The target was Regulator of RpoS, represented here by a sequence that may be one domain of the protein. Its binding site combined a largely nonpolar helical surface with neighbouring loops that carried charged side chains and accessible backbone groups.

Target sequence: MKKIDITCIIDDDPIFIFGTKRIMQSVNFCKEYMVFSNGKEAYDNLKKIILNDEKQPDVILLDLNMPIWDGWEFLDEFIKIPNEKKIHIYIITSSIDPADIERAKAYDFISNYIVKPITMDELKKMMF

The starting design was a helical minibinder of 80 residues: NLEERRVEAYIEFYKLYREALDEIGVKNKEDLKKELKNADSEKVRRLYEKFEAFLESAGDLDEEQLKLYGRIANLLRRAL

The predicted pose of the binder on its target:
């Protein structure tokens, strides 16, 4: 159903990054990966990619709790970048705080809020 | 199948790892070694014992999983 070429993972947790890539490979989720370890690094790099008409990710897996910029700071700045490509953003985080879950609903472009760890079934649902 | 069991083992390990980060109060996961040095040694000892028990009971880990999960357990051990 969905063709996913590039997945961008924005997360400061190397254990999560390793395991998520492993699961993604097991279901052939995508062809390529981008990895950034905080929201500021992700923003700076994605902004350059978008403004230079370089190949953009199709999916962003975004953690909320990161140093430097958290996921909310990233989201609020990222949506200001003019971009005609529709990028599917999923929040994948350890937070079960109802305030975070409700806040995510206010962002029309967020496809889902998933509590870590992400499972094989959850990844498969993203592909359909 | 074997890969599915290895994914399940990752999921179990991640839950244990997440509990450890929360109990110690780790803010910056990239600096885990530094954060463990400052942690309560009784908490570190209990967590190390849980990680070792997990590694002893997990049956189907491949070399990458053993290396990665063992590295986390070793960081706890060295912080004792």

All structures and binding effects described here were inferred by computation, and none was observed in an experiment.

At the start, the binder's helix 1 laid a row of aromatic residues across target I15, F16, G19, I23 and P117. Its helix 4 covered target I15 and F18, while salt bridges reached target D12 and R22. Each mutant was made from the best design so far, the incumbent, and compared with it.

## Mutant 1: I11->Y

Binder I11, on helix 1, only grazed target P117. With tyrosine in its place, the mutant scored above the starting design and became the incumbent. Y11 lay against target I23 and P117 and hydrogen-bonded to the backbone of I118 and M120. Elsewhere, binder N28 reached target P67 and binder K29 gained a backbone hydrogen bond with target D12, while binder V7 eased away from target I23. The ring probably filled space that isoleucine could not reach.

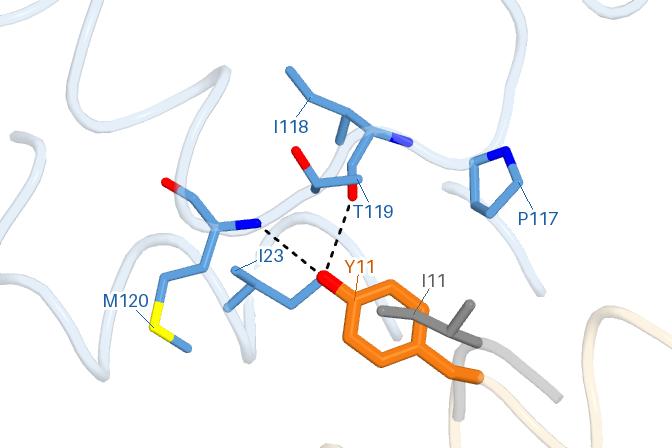
I11->Y beside target I23, P117, I118 and M120, with the old side chain gray, the new one orange and target residues blue. These views use one predicted model apiece and draw its polar contacts as dashes; the discussion ignores those that don't recur across predictions.

## Mutant 2: E30->N

On helix 2, binder E30 formed a hydrogen bond to target S37. The predicted effect of replacing it with asparagine was positive, and the change was kept. N30 instead made a backbone-to-backbone hydrogen bond with target D12. Removing a negative charge may have let this part of the binder settle closer to the acidic loop.

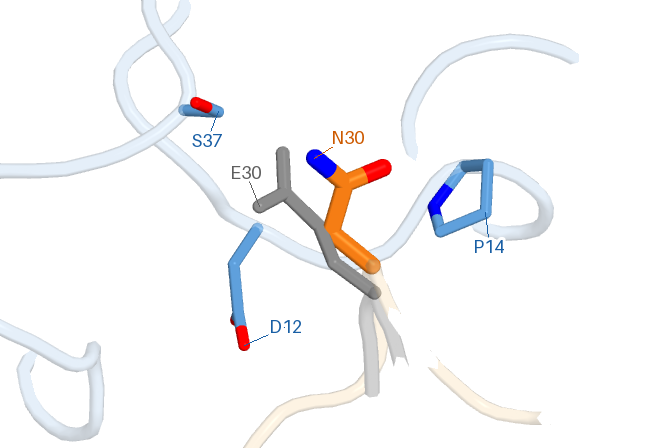
E30->N near target D12, P14 and S37.

## Mutant 3: K67->R

Binder K67, on helix 4, had no persistent contact with the target. The arginine mutant scored about level with the incumbent and was not kept. R67 found no lasting partner either, as might be expected when one basic residue replaces another outside the interface.

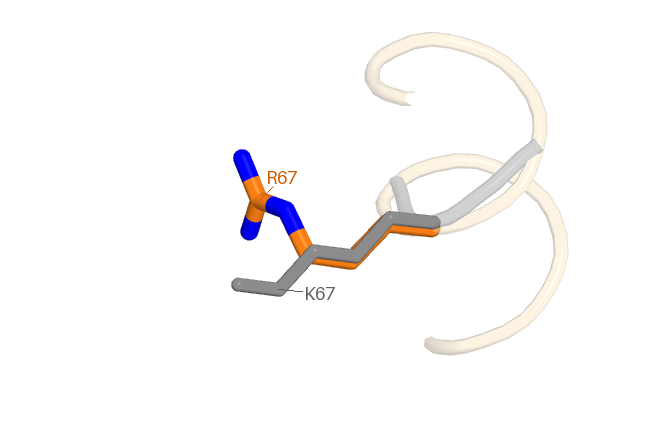
K67->R, with no target residue near enough to be drawn.

## Mutant 4: N30->K

Lysine replaced binder N30, whose backbone was bonded to that of target D12. This mutant scored below the incumbent, so asparagine stayed. K30 hydrogen-bonded to target S37, as glutamate had, and binder K29 lost a hydrogen bond to the backbone of target N65. Since long side chains of either charge fared worse than asparagine, local backbone placement seemed a better explanation than charge alone.

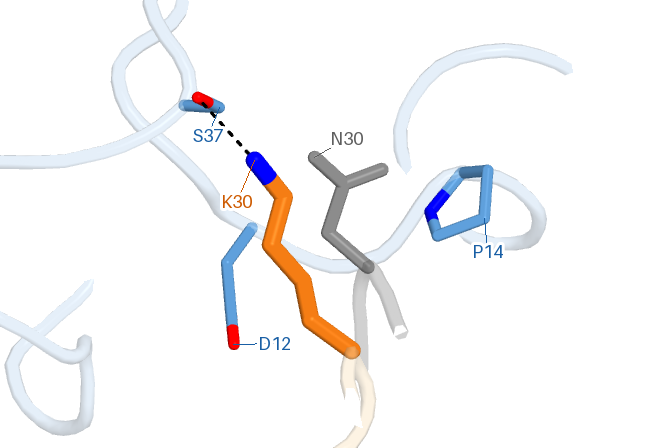
N30->K near target D12, P14 and S37.

## Mutant 5: L68->V

Binder L68, on helix 4, rested against target I15 and F18. Shortening it to valine had a positive predicted effect and produced a new incumbent. V68 retained only the F18 contact, but its neighbour, binder Y69, now met that ring too. The smaller side chain may have allowed helix 4 to fit more closely around target F18.

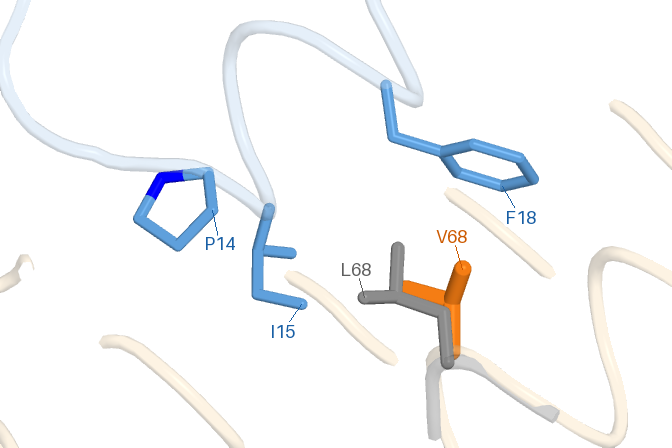
L68->V beside target P14, I15 and F18.

## Mutant 6: K67->R

Arginine was tried again at binder K67, which still lacked a steady target partner now that valine stood next to it. The predicted effect was neutral, and lysine remained. R67 did not engage the target. A salt bridge between binder K29 and target D63 disappeared at no evident cost.

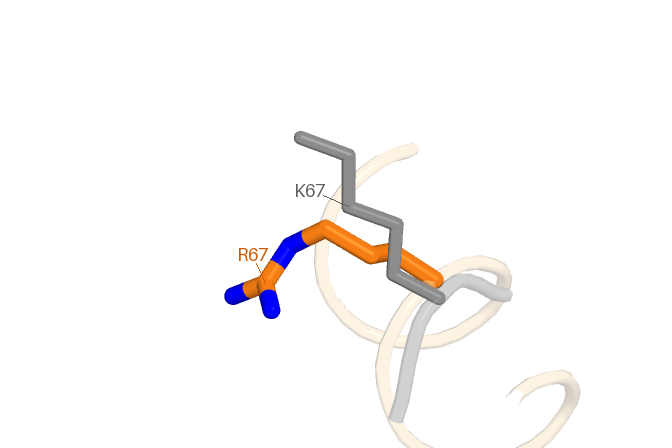
K67->R, with no target residue within drawing distance.

## Mutant 7: I72->W

Binder I72, farther along helix 4, touched target I15. The tryptophan mutant scored below the incumbent and was set aside. W72 held no stable target contact, and binder K29 and N30 lost polar links to target D63, N65 and D12. The indole was probably too bulky for the place isoleucine occupied and may have shifted the binder.

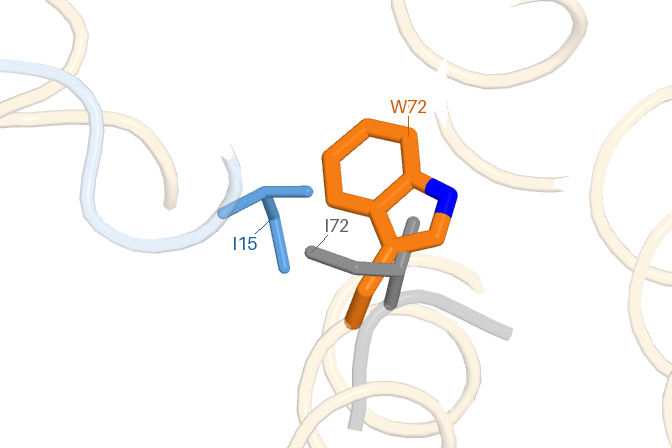
I72->W beside target I15.

## Mutant 8: Y11->W, K29->N, D62->Q, V68->W

Binder Y11 had contacted target I23, P117 and the backbone of I118 and M120, while binder K29, on helix 2, engaged target D12, D13, D63 and N65. The binder's loop residue D62 paired with target R22, and its V68 touched target F18. Together the four replacements scored far below the incumbent and were discarded. No reliable binding arrangement was predicted. Crowding by two tryptophans and the removal of salt-bridging charges were both plausible causes, but could not be separated.

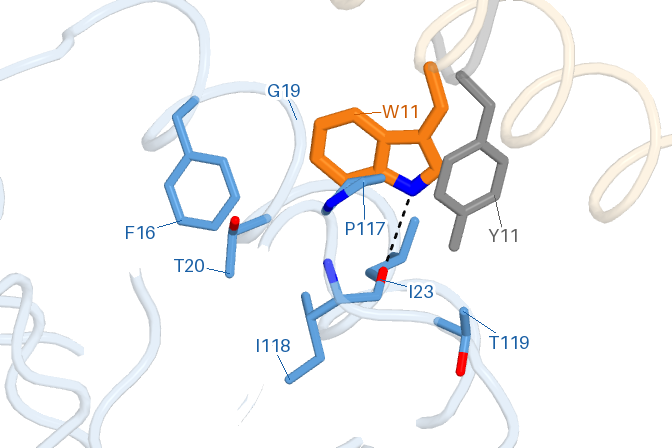
Y11->W among target F16, G19, I23, P117 and I118.

## Mutant 9: Y69->W

Binder Y69, on helix 4, leaned on target F18. The predicted effect of tryptophan was negative, and tyrosine was retained. W69 still met target F18, while binder K29 lost its salt bridge to target D63. That same loss had been harmless in mutant 6, so the contacts did not explain the result.

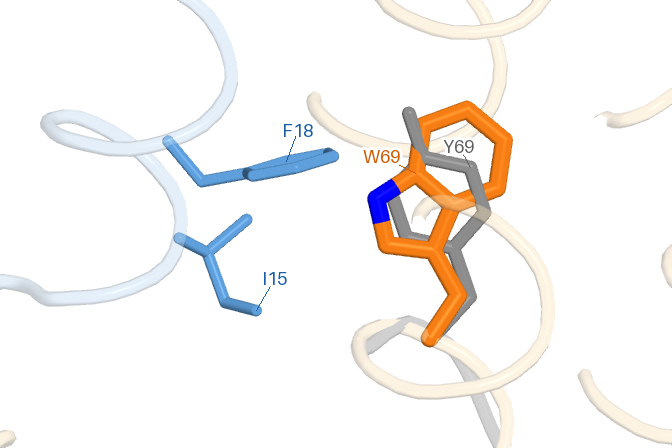
Y69->W beside target I15 and F18.

## Mutant 10: E3->D, V7->I, K29->M, D62->H

Binder E3, on helix 1, and D62 both formed salt bridges with target R22. Binder V7 brushed target I23 and M120, and binder K29 paired with target D12 and D63. The combined predicted effect was strongly negative, and the incumbent stood.

Binder D3 had no steady partner, H62 touched target R22 without a salt bridge, and I7 only skimmed target I23 and S26. Binder M29 kept a backbone hydrogen bond with target D12 and lay along D12, D13 and P14. Among other shifts, helix 4 lost contacts with target F18 and R22. Losing charge pairs on both sides of the site probably contributed, although no single replacement could be blamed.

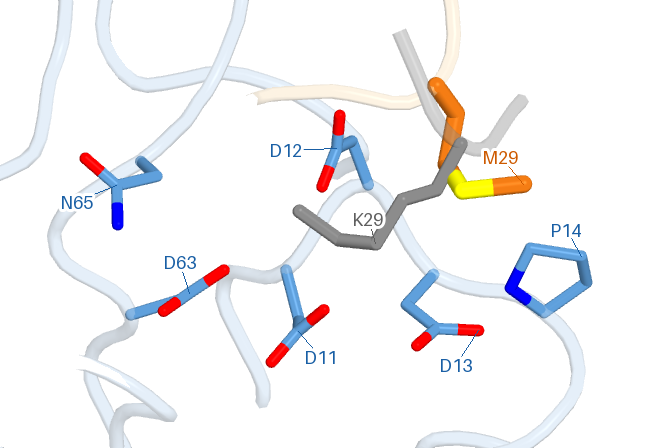
K29->M near target D12, D13, P14, D63 and N65.

## Mutant 11: Y11->F

This replacement removed the hydroxyl from binder Y11, which touched target I23 and P117 and bonded to the backbone of I118 and M120. The mutant scored about the same as the incumbent, which kept its tyrosine. F11 preserved the packing without the hydrogen bonds, and binder R18 also lost a hydrogen bond to target S94. The ring therefore appeared to supply most of the benefit at position 11.

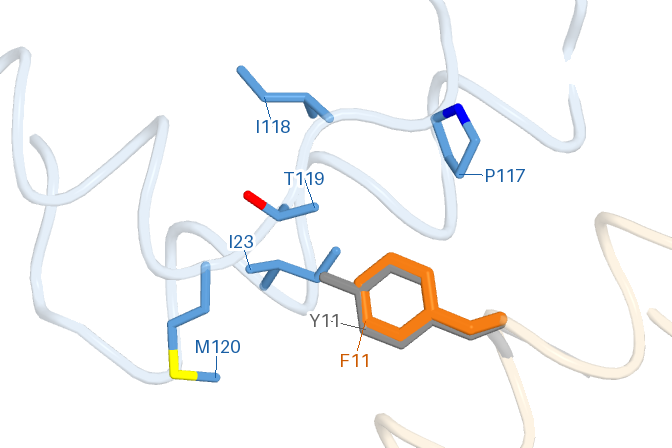
Y11->F beside target I23, P117, I118 and M120.

## Mutant 12: Y17->I

Binder Y17, on helix 1, hydrogen-bonded to target D13 and lay against both D13 and I15. With isoleucine there, the design scored far below the incumbent and was dropped. Its position on the target could no longer be predicted with confidence. A shorter, branched side chain presumably could replace neither the ring's surface nor the hydroxyl, though their relative importance remained unknown.

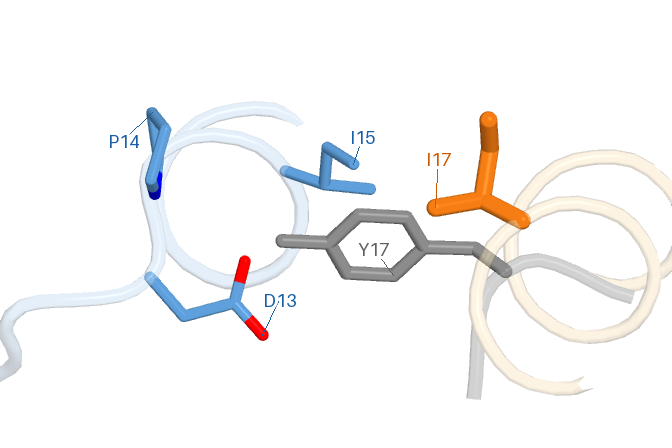
Y17->I beside target D13, P14 and I15.

## Mutant 13: Y11->F, F13->W, R18->H, N28->I

On the binder's helix 1, Y11 sat against target I23 and P117, F13 touched target I15, and R18 bonded to target S94. The binder's loop residue N28 met target P67. Replacing all four had a large negative predicted effect, and none of the changes was kept. The modelled complex was too uncertain for contacts to be assigned. Because Y11->F alone had been neutral, the cause probably lay among the other three or in their combination.

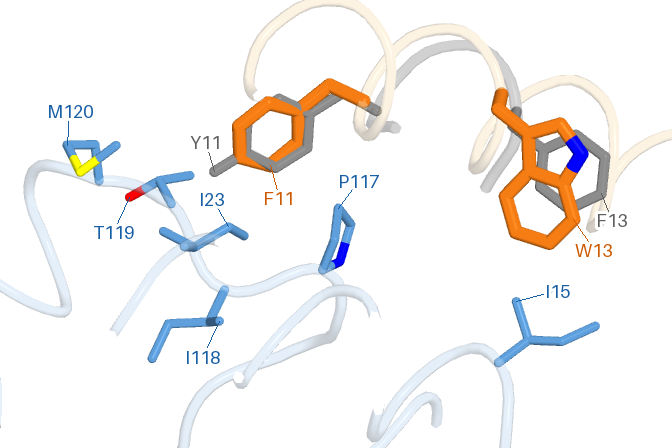
Y11->F and F13->W with target I15, I23, P117 and M120.

## Mutant 14: Y11->N

Asparagine replaced binder Y11 at its seat between target I23 and the loop bearing P117. The mutant scored far below the incumbent, and tyrosine stayed. N11 scarcely reached target P117. Binder V7 moved onto target I23, and binder K29 lost its pairing with target D63. Alongside the isoleucine and phenylalanine results, this suggested that the position needed a ring's reach and surface, which a small polar group could not provide.

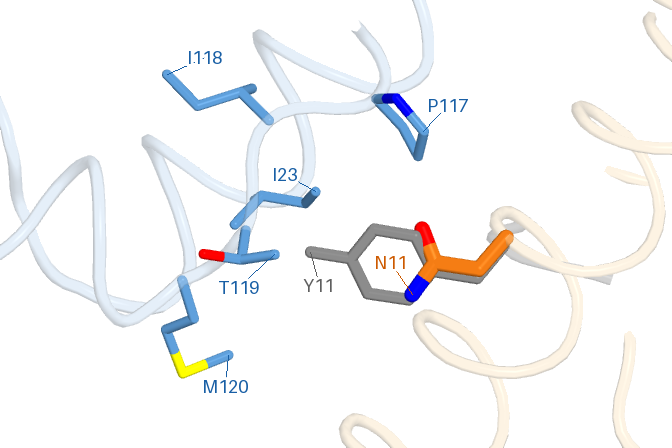
Y11->N beside target I23, P117, I118 and M120.

## Mutant 15: Y14->R

Binder Y14, on helix 1, nestled against target F16, K116 and P117. For arginine the predicted effect was strongly negative, leaving the incumbent in place. Of those partners R14 retained only K116, bringing two positive charges together, and binder R18 and K29 lost some polar contacts. Lost aromatic packing and electrostatic repulsion probably both contributed.

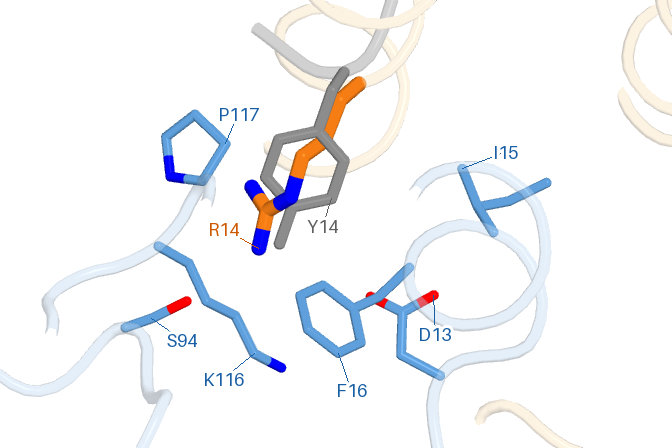
Y14->R among target F16, S94, K116 and P117.

## Mutant 16: E3->T, Y10->A, Y17->F, N28->Q

Binder E3 paired with target R22, and binder Y10, also on helix 1, covered target G19 and I23. Binder Y17 engaged target D13 and I15, while binder N28 touched target P67. The mutant carrying all four replacements scored far below the incumbent and was not carried forward. No dependable model of the complex emerged. Removing the ring at position 10 may have left a gap, but the lost charge at 3, the lost hydroxyl at 17 or the change at 28 could also have mattered.

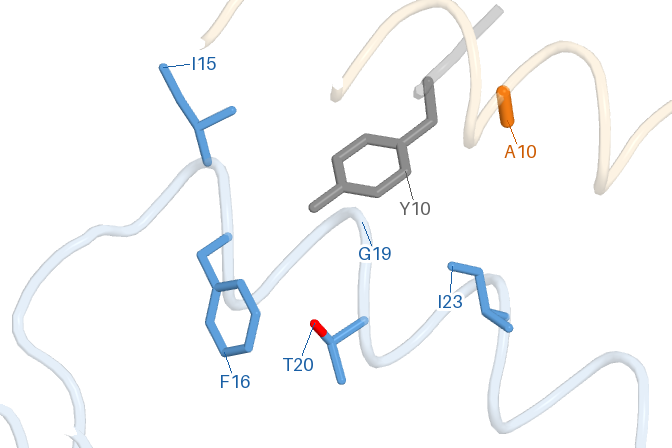
Y10->A facing target I15, F16, G19 and I23.

## Mutant 17: K29->H

Binder K29 lay along target D12 and D13, formed salt bridges with D12 and D63, and made hydrogen bonds with D12 and N65. Histidine had a negative predicted effect and was not adopted. H29 touched only target P14. Binder N30 and R18 lost their hydrogen bonds to target D12 and S94, although binder Y14 gained contact with target I15. Histidine apparently gave up the polar network with too little packing in return.

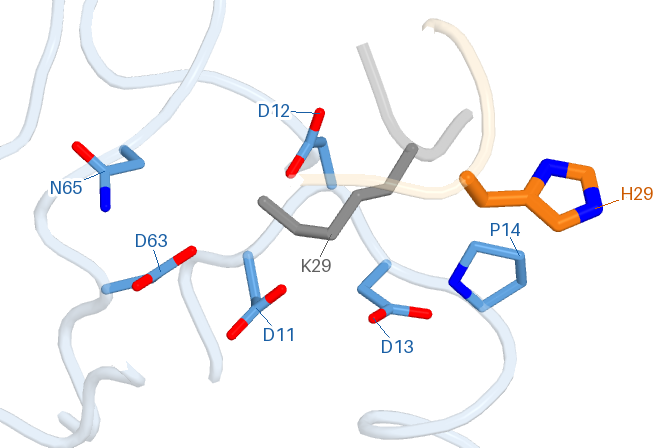
K29->H near target D12, D13, P14, D63 and N65.

## Mutant 18: E3->Q, Y10->W, L21->K, K29->L

Binder E3 paired with target R22, and binder Y10 covered target G19 and I23. Binder L21, on helix 1, grazed target D13, while binder K29 held its network around target D12 and D63. The mutant scored above the incumbent, and all four replacements were kept.

Binder Q3 touched target S26 and bonded to its backbone, and W10 spread across target I15, F16, G19 and I23. Binder K21 remained marginal, while L29 settled on target P14 and I15. Binder V7 and V68 gained packing on target M120 and I15, respectively, and binder R6 no longer sat near the like charge of target R22. Broader nonpolar contact plausibly outweighed the lost polar links, including that of binder N30 to target D12, but no replacement could be credited individually.

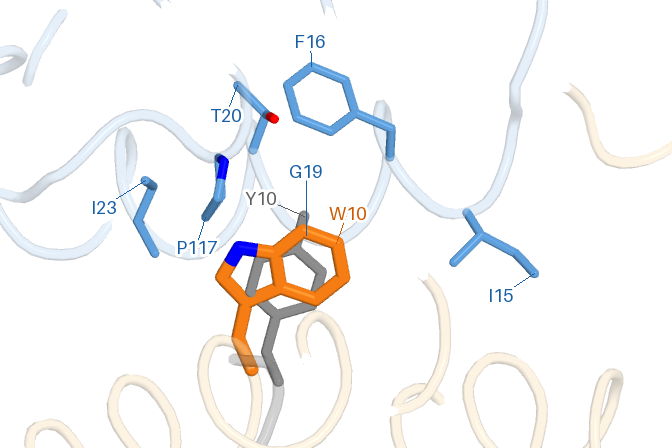
Y10->W facing target I15, F16, G19 and I23.

## The resulting design

Mutant 18 was the best design overall and scored far above the start, with a confidently predicted interface. It carried E3->Q, Y10->W, I11->Y, L21->K, K29->L, E30->N and L68->V.

Final sequence: NLQERRVEAWYEFYKLYREAKDEIGVKNLNDLKKELKNADSEKVRRLYEKFEAFLESAGDLDEEQLKVYGRIANLLRRAL

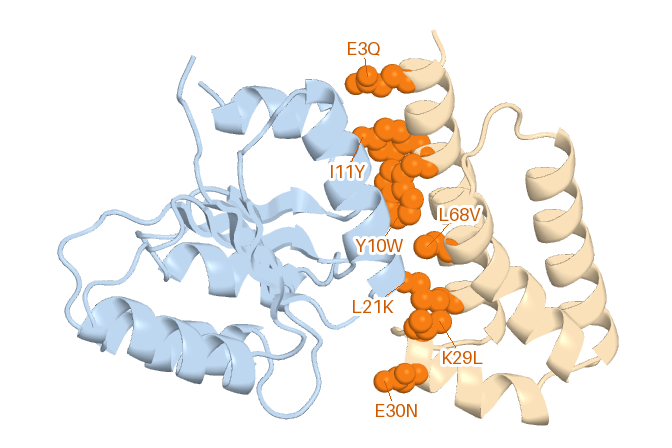
The whole final complex, with the target pale blue, the binder pale orange and side chains that differ from the start shown as orange spheres.

## What the predictions favored

The predictions favored an aromatic face on the binder's helix 1. Single replacements gave the clearest support for tyrosine or phenylalanine at 11 against target I23 and P117, tyrosine at 14 against target F16, K116 and P117, and tyrosine at 17 against target D13 and I15. Binder W10 and F13 completed that face, though neither was tested alone. On helix 4, the favored cover for target I15 and F18 was valine at 68, tyrosine at 69 and isoleucine at 72.

At the rim, asparagine was preferred to glutamate or lysine at binder position 30. Position 29 accommodated either lysine facing the target's acidic residues or, alongside other replacements, leucine on target P14 and I15. The best design also kept binder D62 and E64 paired with target R22.

The changes to avoid in the binder were nonaromatic residues at 11 or 17, arginine at 14 beside target K116, tryptophan at 69 or 72, and histidine at 29.